Antibody variants against H/ACA RNA-protein complex protein Gar1

The target is Gar1 from unclassified Candidatus Bathyarchaeota: MKRLQRVGHVLHLSSNRNLIVRAEGRLPKIGWKAVDENLKVVGEIFDIIGPVSSPYISIRPKTQNIESFVGKPVYVIVPSHEREKRKR

The starting Fv, with heavy (HC) and light (LC) chains each numbered sequentially: VH: QVQLVQSGAEVKKPGSSVKVSCKASGGTFSNDDISWVRQAPGQGLEYLGYIDLSDGVANYNEKFKGRVTITADKSTSTAYMELSSLRSEDTAVYYCAREIENEEHVGTGLDVWGQGTMVTVSS VL: DVVMTQSPLSLPVTLGQPASISCRSSQSLQPPVLDLLLNWFQQRPGQSPRRLIYKVSNRDSGVPDRFSGSGSGTDFTLKISRVEAEDVGVYYCMQMQDDSETFGQGTKLEIK

In silico complex, binder last:
């Protein structure tokens, strides 16, 4: 089974209607699946942007009614090969 | 229509190994998890581990780590479970089950099951 | 490691009456949203297990609406509103986790 990792809360939508999240911890990788607090798929990690000291995550949505996610937590599914890596 | 077809029954001696195959047909094989579950006679279900077919990485129940090896061959759509150092307590029906990655939902694991493979360990 | 405990282990029920099966985990997961990776299985005599419910409360295709799942945190329930003869079998909960995936002990449902 794959592990979940919290990304942060959705701050707003971008002009391209992606979800913008300030990263709260370890950065996800592009293409990872993003889910909401009910384990429903929200979309995929599209890009990591902003300053190195305060990165932002852009999520390409795969669901409707995306405005409802503003202010809510988002998680990513960590692929199995990332779980086997031991990082210090 | 995804189906999982397992290899036939095995009779093994203590200390030997068994390798059970699980061939998937129908649907897409490349992005699913294949899990292995066993059931001793008259007992409940016991999870052994799984393989993530997207990258070929297996994860094991700690109880069986070191004795169980789970692999897959995408070219034949077949997953394998090998259990070594067999004991009489390993006598069970061994099932494979598919966890299909869903575009809309997480937590859809073990939605398709194989028919089971009886493994008997006796002197 | 997380242990899944079912109750009761044996459940004799009169045809047409409700049945309720409890499943409790030994601890909530981190993050707590992972608690929702809770599935229910039915194993009829002589058959492979069949998934009934995924993610706490979602019925699989072809599962009658008399089956319902609920719960959160560490406490989960499978209910059958009116037991039918075809419901005889053993019912298992399972929680999917990143390091430990376990079944409950099973609940044998019988018609009395």
């Amino acid at each position: 089974m794959k592990r979940l990792q919290r990304v942060g809360h959705v701050l707003h939508l971008s002009s391209n209607r992606n979800l913008i999240v300030r990263a709260e911890g370890r950065l996800p990788k592009i293409g990872w699946k993003a889910v909401d607090e009910n384990l429903k798929v929200v979309g995929e990690i599209f890009d990591i942007i902003g300053p190195v000291s305060s990165p932002y995550i852009s999520i390409r949505p795969k669901t409707q009614n995306i405005e409802s996610f503003v202010g809510k937590p988002v998680y990513v599914i960590v692929p199995s090969h990332e779980r086997e890596k031991r990082k210090r | 229509q995804v189906q999982l077809v397992q290899s036939g029954a095995e009779v093994k001696k203590p200390g030997s190994s068994v390798k059970v195959s699980c061939k998937a047909s129908g649907g897409t094989f490349s992005n699913d998890d294949i899990s292995w579950v066993r059931q001793a006679p008259g007992q409940g279900l016991e999870y052994l581990g799984y393989i993530d077919l997207s990258d070929g990485v297996a994860n094991y129940n700690e109880k069986f780590k070191g004795r169980v090896t789970i692999t897959a061959d995408k070219s034949t759509s077949t997953a394998y479970m090998e259990l070594s150092s067999l004991r009489s307590e390993d006598t069970a029906v061994y099932y494979c089950a598919r966890e299909i990655e869903n575009e809309e939902h997480v937590g859809t694991g073990l939605d398709v099951w194989g028919q089971g493979t009886m493994v008997t360990v006796s002197s | 490691d997380v242990v899944m405990t079912q109750s009761p282990l044996s459940l004799p029920v009169t045809l047409g009456q409700p049945a309720s099966i409890s499943c409790r985990s030994s601890q909530s997961l981190q993050p707590p949203v992972l608690d929702l990776l809770l599935n229910w299985f039915q194993q009829r005599p002589g058959q492979s297990p069949r998934r009934l419910i995924y993610k706490v409360s979602n019925r699989d295709s072809g599962v009658p609406d008399r089956f319902s799942g609920s719960g959160s945190g560490t406490d989960f329930t499978l209910k059958i509103s009116r037991v039918e003869a075809e419901d005889v079998g053993v019912y298992y909960c399972m929680q999917m986790q990143d390091d430990s995936e376990t079944f409950g002990q099973g609940t044998k449902l019988e018609i009395k």

All structures and effects of edits are inferred from computed predictions, not measured.

1. HC V106A, LC L34Y and LC D98R together are predicted to destabilize the complex severely. In the starting design, HC V106 rests on Gar1 I77, LC L34 lies against Gar1 L4, and LC D98 forms a salt bridge with Gar1 R3. The variant cannot be placed reliably. Altered packing and charge reversal could both contribute, but no edit is isolated. The starting design remains the current lead.

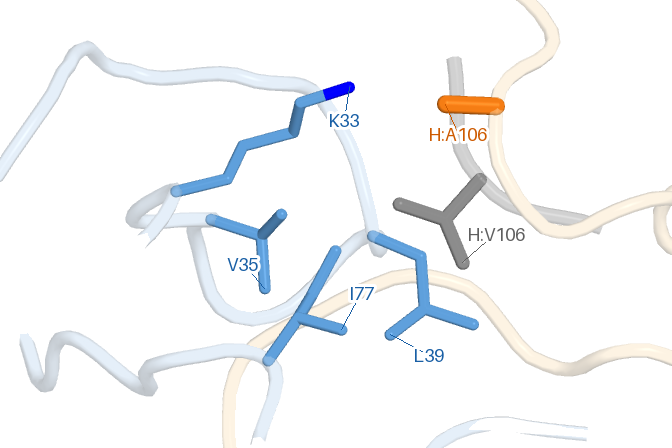
HC V106A, overlaid on the earlier pose near Gar1 K33, V35, L39 and I77, with the old side chain gray, the new one orange and target residues blue. Here and below, any dashes link polar atoms that lie close in one sampled model; the discussion ignores those that don't recur across predictions.

2. With LC D99W, predicted affinity rises, and this variant becomes the current lead. The aspartate's salt bridge to Gar1 R83 gives way to tryptophan packing against R83, E84 and R86. A broad ring may suit the aliphatic stretches of these charged side chains. Elsewhere, HC D33 gains a hydrogen bond to Gar1 S80.

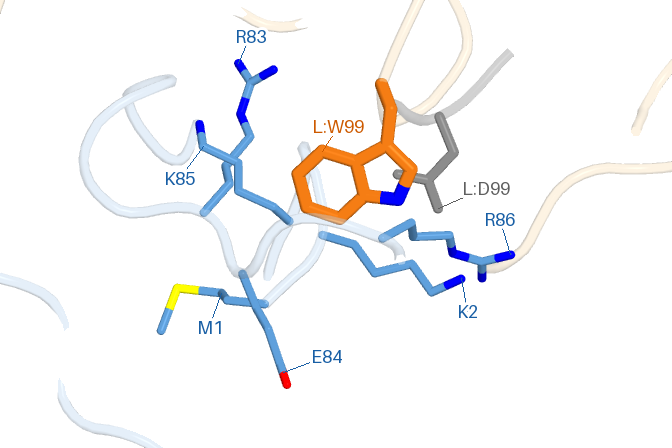
LC D99W with Gar1 M1, K2 and R83 through R86.

3. HC E101Y lowers predicted affinity. The glutamate has no stable contact in the current lead, and tyrosine only grazes Gar1 K33. The antibody shifts, losing hydrogen bonds to Gar1 S80 and the H81 and L39 backbones while gaining other contacts. The edited site itself offers little explanation.

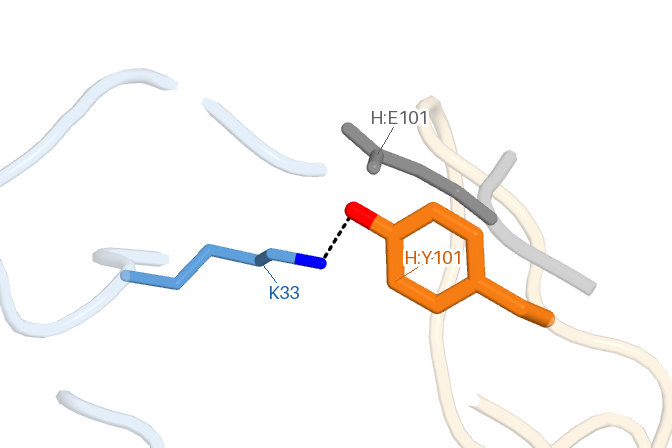
HC E101Y beside Gar1 K33.

4. Combining HC E104K, LC D98I and LC E101W makes predicted affinity fall sharply. In the current lead, HC E104 pairs backbone to backbone with Gar1 V41, LC D98 forms a salt bridge with Gar1 K2, and LC E101 brushes Gar1 R3. No dependable structure emerges for the variant. Removing three acids facing a basic surface is a plausible shared cause.

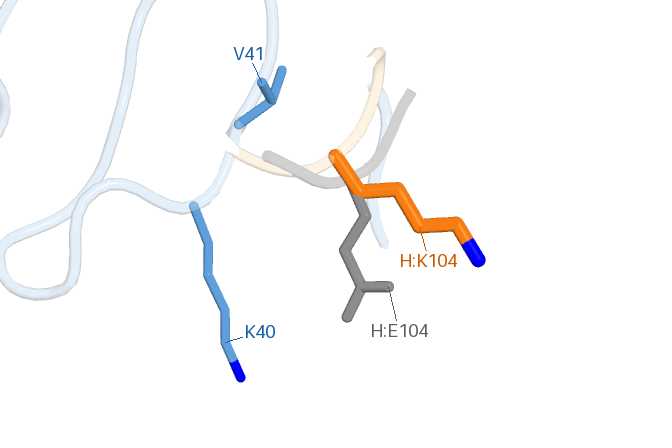
HC E104K beside Gar1 K40 and V41.

5. HC D33I is predicted to destabilize the complex. Aspartate hydrogen-bonds to Gar1 S80, whereas isoleucine cannot, and it finds no lasting partner as the antibody repositions. This CDR-H1 site appears to favor a polar group.

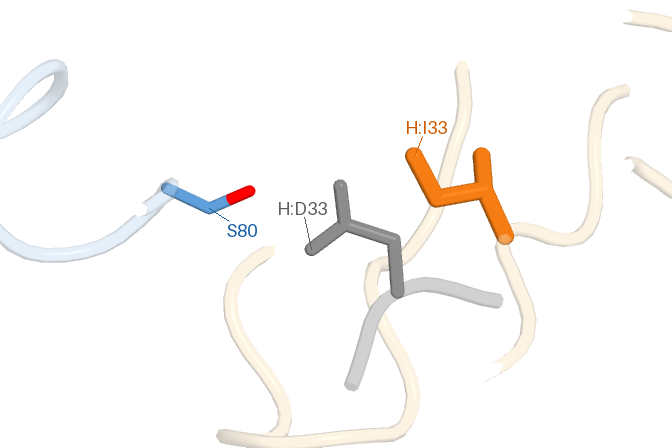
HC D33I near Gar1 S80.

6. Predicted affinity falls steeply with LC D98Y. Aspartate pairs with the charge of Gar1 K2 and hydrogen-bonds to the R3 backbone. The variant's placement is too uncertain to assign contacts, but a bulky, neutral ring is probably a poor substitute beside this basic N-terminus.

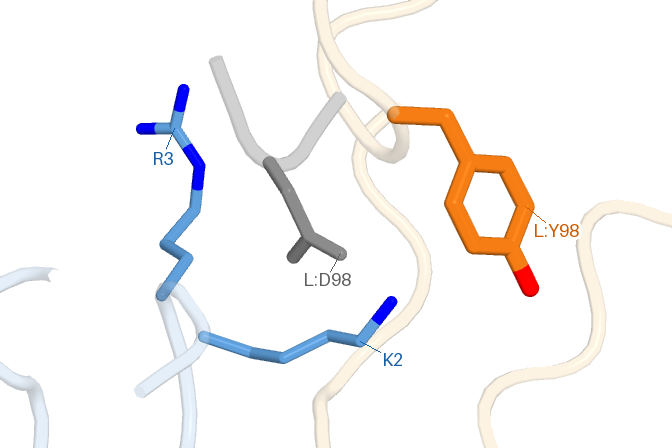
LC D98Y, overlaid on the earlier pose beside Gar1 K2 and R3.

7. HC Y50L reduces predicted affinity. Tyrosine lightly touches Gar1 S80 and R83, while leucine just reaches M1. The pose changes, and HC D33 and D52 lose hydrogen bonds to Gar1 S80 and H81, respectively. The ring may therefore help position its neighbors.

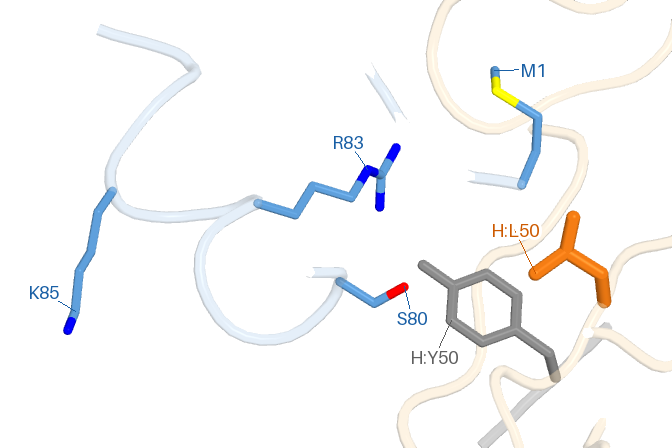
HC Y50L with Gar1 M1, S80, R83 and K85.

8. For LC L34W, the prediction is a less stable complex. Both side chains lie against Gar1 L4, but with tryptophan the antibody moves, trading hydrogen bonds at Gar1 S80, H81 and L39 for contacts at M1 and R83. The larger ring may fit only at a cost elsewhere.

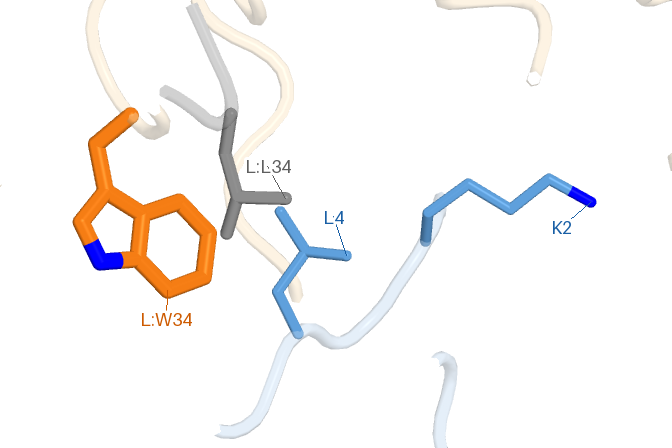
LC L34W beside Gar1 K2 and L4.

9. LC P31D is predicted to stabilize the complex greatly, and it joins LC D99W in the current lead. Proline only skims Gar1 L4 and Y75. Aspartate forms a salt bridge with Gar1 R6 and both hydrogen-bonds to and packs against Y75. Engaging a cation and a hydroxyl together likely explains much of the gain, although the pose also shifts and HC D33 now pairs with Gar1 K2.

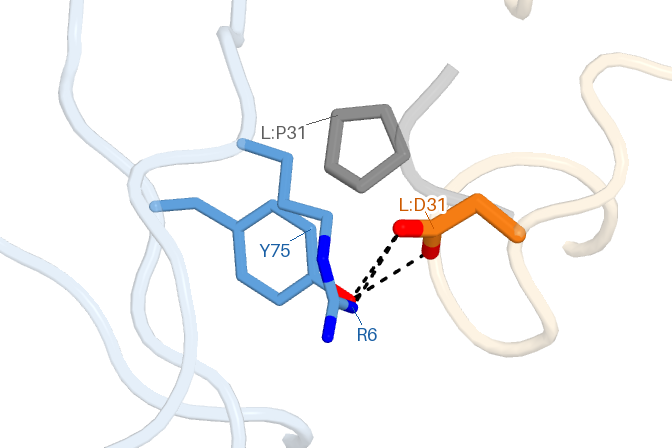
LC P31D with Gar1 R6 and Y75, the earlier antibody overlaid on the new pose.

10. HC D33Y, HC D52L and LC E101Q bring a large fall in predicted affinity. In the current lead, these acids respectively make a salt bridge to Gar1 K2, a hydrogen bond to S80 and a salt bridge to R3. Their replacements make only glancing contacts in a shifted pose. The lost polar interactions probably matter, though their shares cannot be separated.

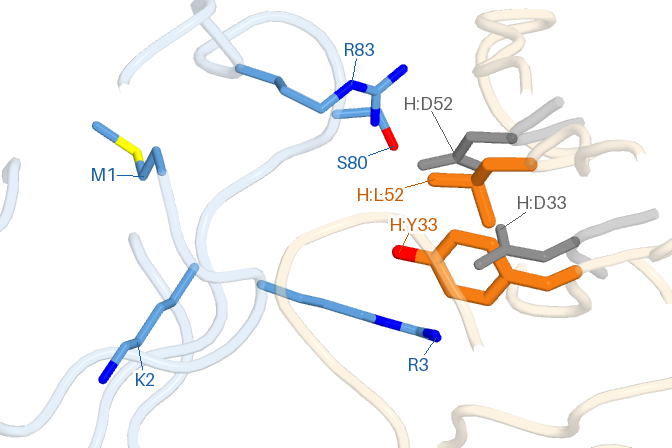
HC D33Y and HC D52L with Gar1 M1, K2, R3, S80 and R83.

11. With LC D98E, predicted affinity falls. Aspartate has no persistent target contact in the current lead, and neither does glutamate, so direct contacts do not explain the result. Nearby, HC Y50 moves its packing from Gar1 R3 to M1 and S80. Preserving charge does not guarantee a harmless edit.

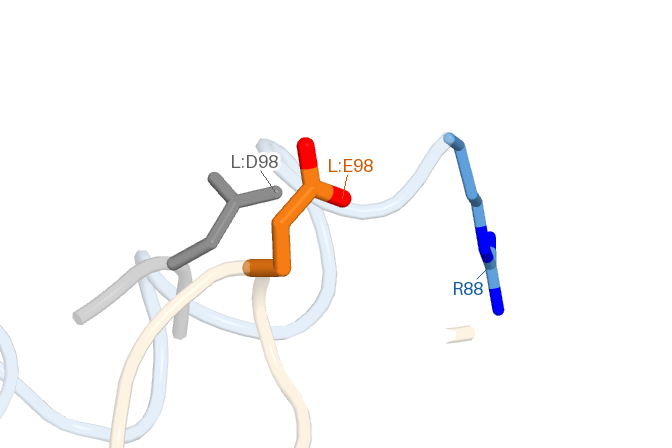
LC D98E shown with Gar1 R88.

12. The variant carrying HC Y50V, HC D55T and LC D31I is predicted to form a much less stable complex. It removes the tyrosine that contacts Gar1 R3 and R83, an aspartate grazing S80 and H81, and the aspartate that engages R6 and Y75. No reliable pose results. Losing the R6 salt bridge is one plausible cause among several.

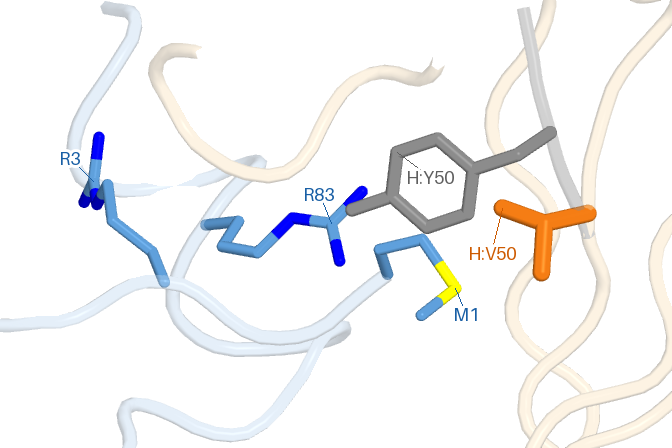
HC Y50V with Gar1 M1, R3 and R83.

13. HC E101Y, LC L37K and LC W99E together raise predicted affinity, and all enter the current lead. HC Y101 packs against Gar1 K2, where glutamate had no stable partner. LC K37, like the leucine before it, hardly reaches the target. LC E99 gives up tryptophan's broad packing and hydrogen-bonds through its backbone to Gar1 R83. HC E101Y alone is unfavorable in variant 3, so its effect may depend on context, or the other edits may outweigh it.

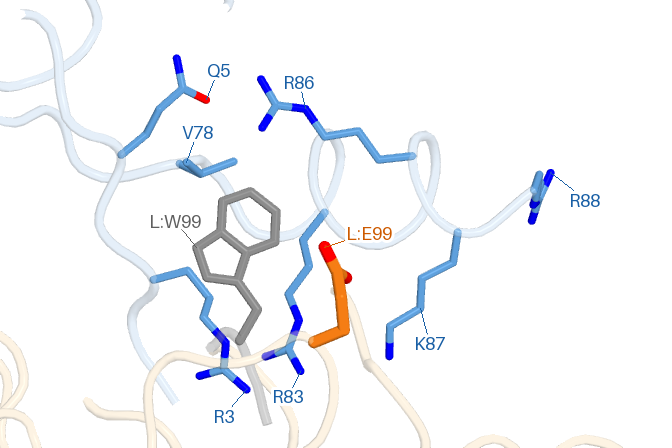
LC W99E with Gar1 R3, Q5, V78, R83 and R86 through R88.

14. Predicted affinity drops markedly with HC D52L, HC N59L and HC E104V. In the current lead, HC D52 engages Gar1 K2 and S80, HC N59 hydrogen-bonds to the Gar1 backbone at S80 and E84, and HC E104 forms a salt bridge with Gar1 K40. The variant's pose is unresolved, but nonpolar side chains cannot supply these bonds, which likely explains the combined loss.

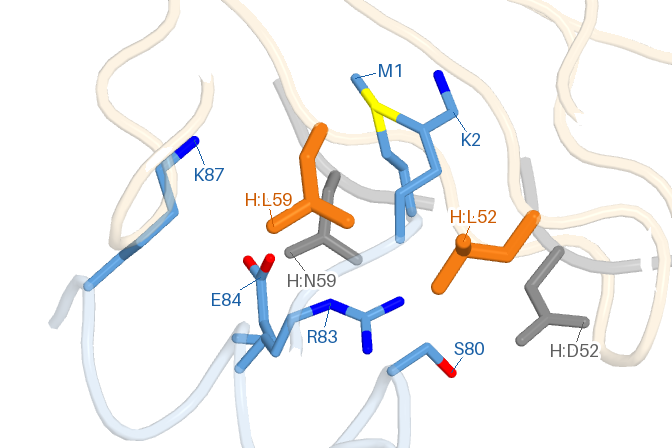
HC N59L and HC D52L with Gar1 M1, K2, S80, R83, E84 and K87.

15. LC M96W is predicted to destabilize the complex strongly. Methionine sits against Gar1 M1 and hydrogen-bonds through its backbone to R3. Tryptophan keeps both interactions and adds contacts with K2 and R3. Elsewhere, however, HC E103 loses its salt bridge to Gar1 K33 and its backbone bond to V41. The extra bulk may disturb the wider interface despite the local gains.

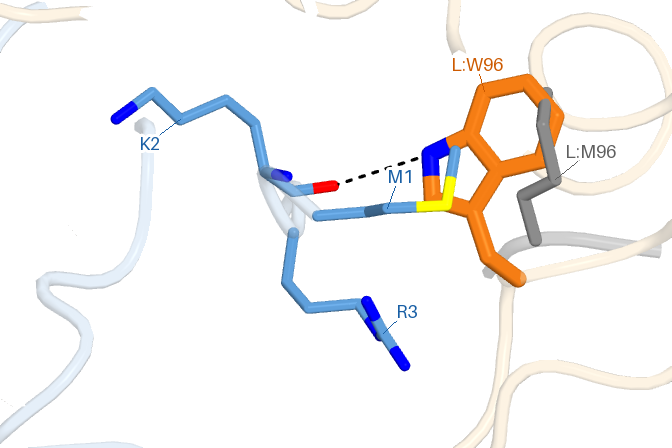
LC M96W with Gar1 M1, K2 and R3.

Variant 13 ranks best overall, with predicted affinity far above that of the starting design. It differs from the start by HC E101Y, LC P31D, LC L37K and LC D99E.

Its sequence is: VH: QVQLVQSGAEVKKPGSSVKVSCKASGGTFSNDDISWVRQAPGQGLEYLGYIDLSDGVANYNEKFKGRVTITADKSTSTAYMELSSLRSEDTAVYYCAREIYNEEHVGTGLDVWGQGTMVTVSS VL: DVVMTQSPLSLPVTLGQPASISCRSSQSLQDPVLDLKLNWFQQRPGQSPRRLIYKVSNRDSGVPDRFSGSGSGTDFTLKISRVEAEDVGVYYCMQMQDESETFGQGTKLEIK

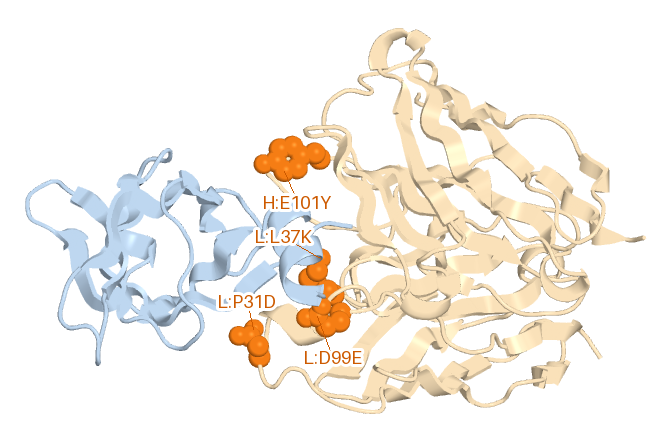
The whole final complex, with Gar1 pale blue, the antibody pale orange and side chains that differ from the start as orange spheres.

The predictions favor a binder that meets Gar1's basic residues with well-placed acids. The clearest case is LC D31, facing Gar1 R6 and Y75. Single edits also support aspartate at HC 33 and LC 98, near Gar1 K2 and R3. Support for HC D52 at Gar1 K2 and S80, LC E101 at R3 and R83, and HC E104 at K40 comes only from modelled contacts and combined edits.

For packing, the predictions favor side chains of matched size: LC L34 against Gar1 L4, LC M96 against M1, and aromatic HC Y50 against M1 and S80. In the final model, HC E103 and V106 also pair with the Gar1 backbone at V41 and L39. Preferences at LC 99 and HC 101 are less settled and are best judged in context. The predictions argue against replacing the acids that face Gar1 K2, R3 and R6 with hydrophobic or basic residues, lengthening LC D98 even to glutamate, or placing tryptophan at LC 34 or 96.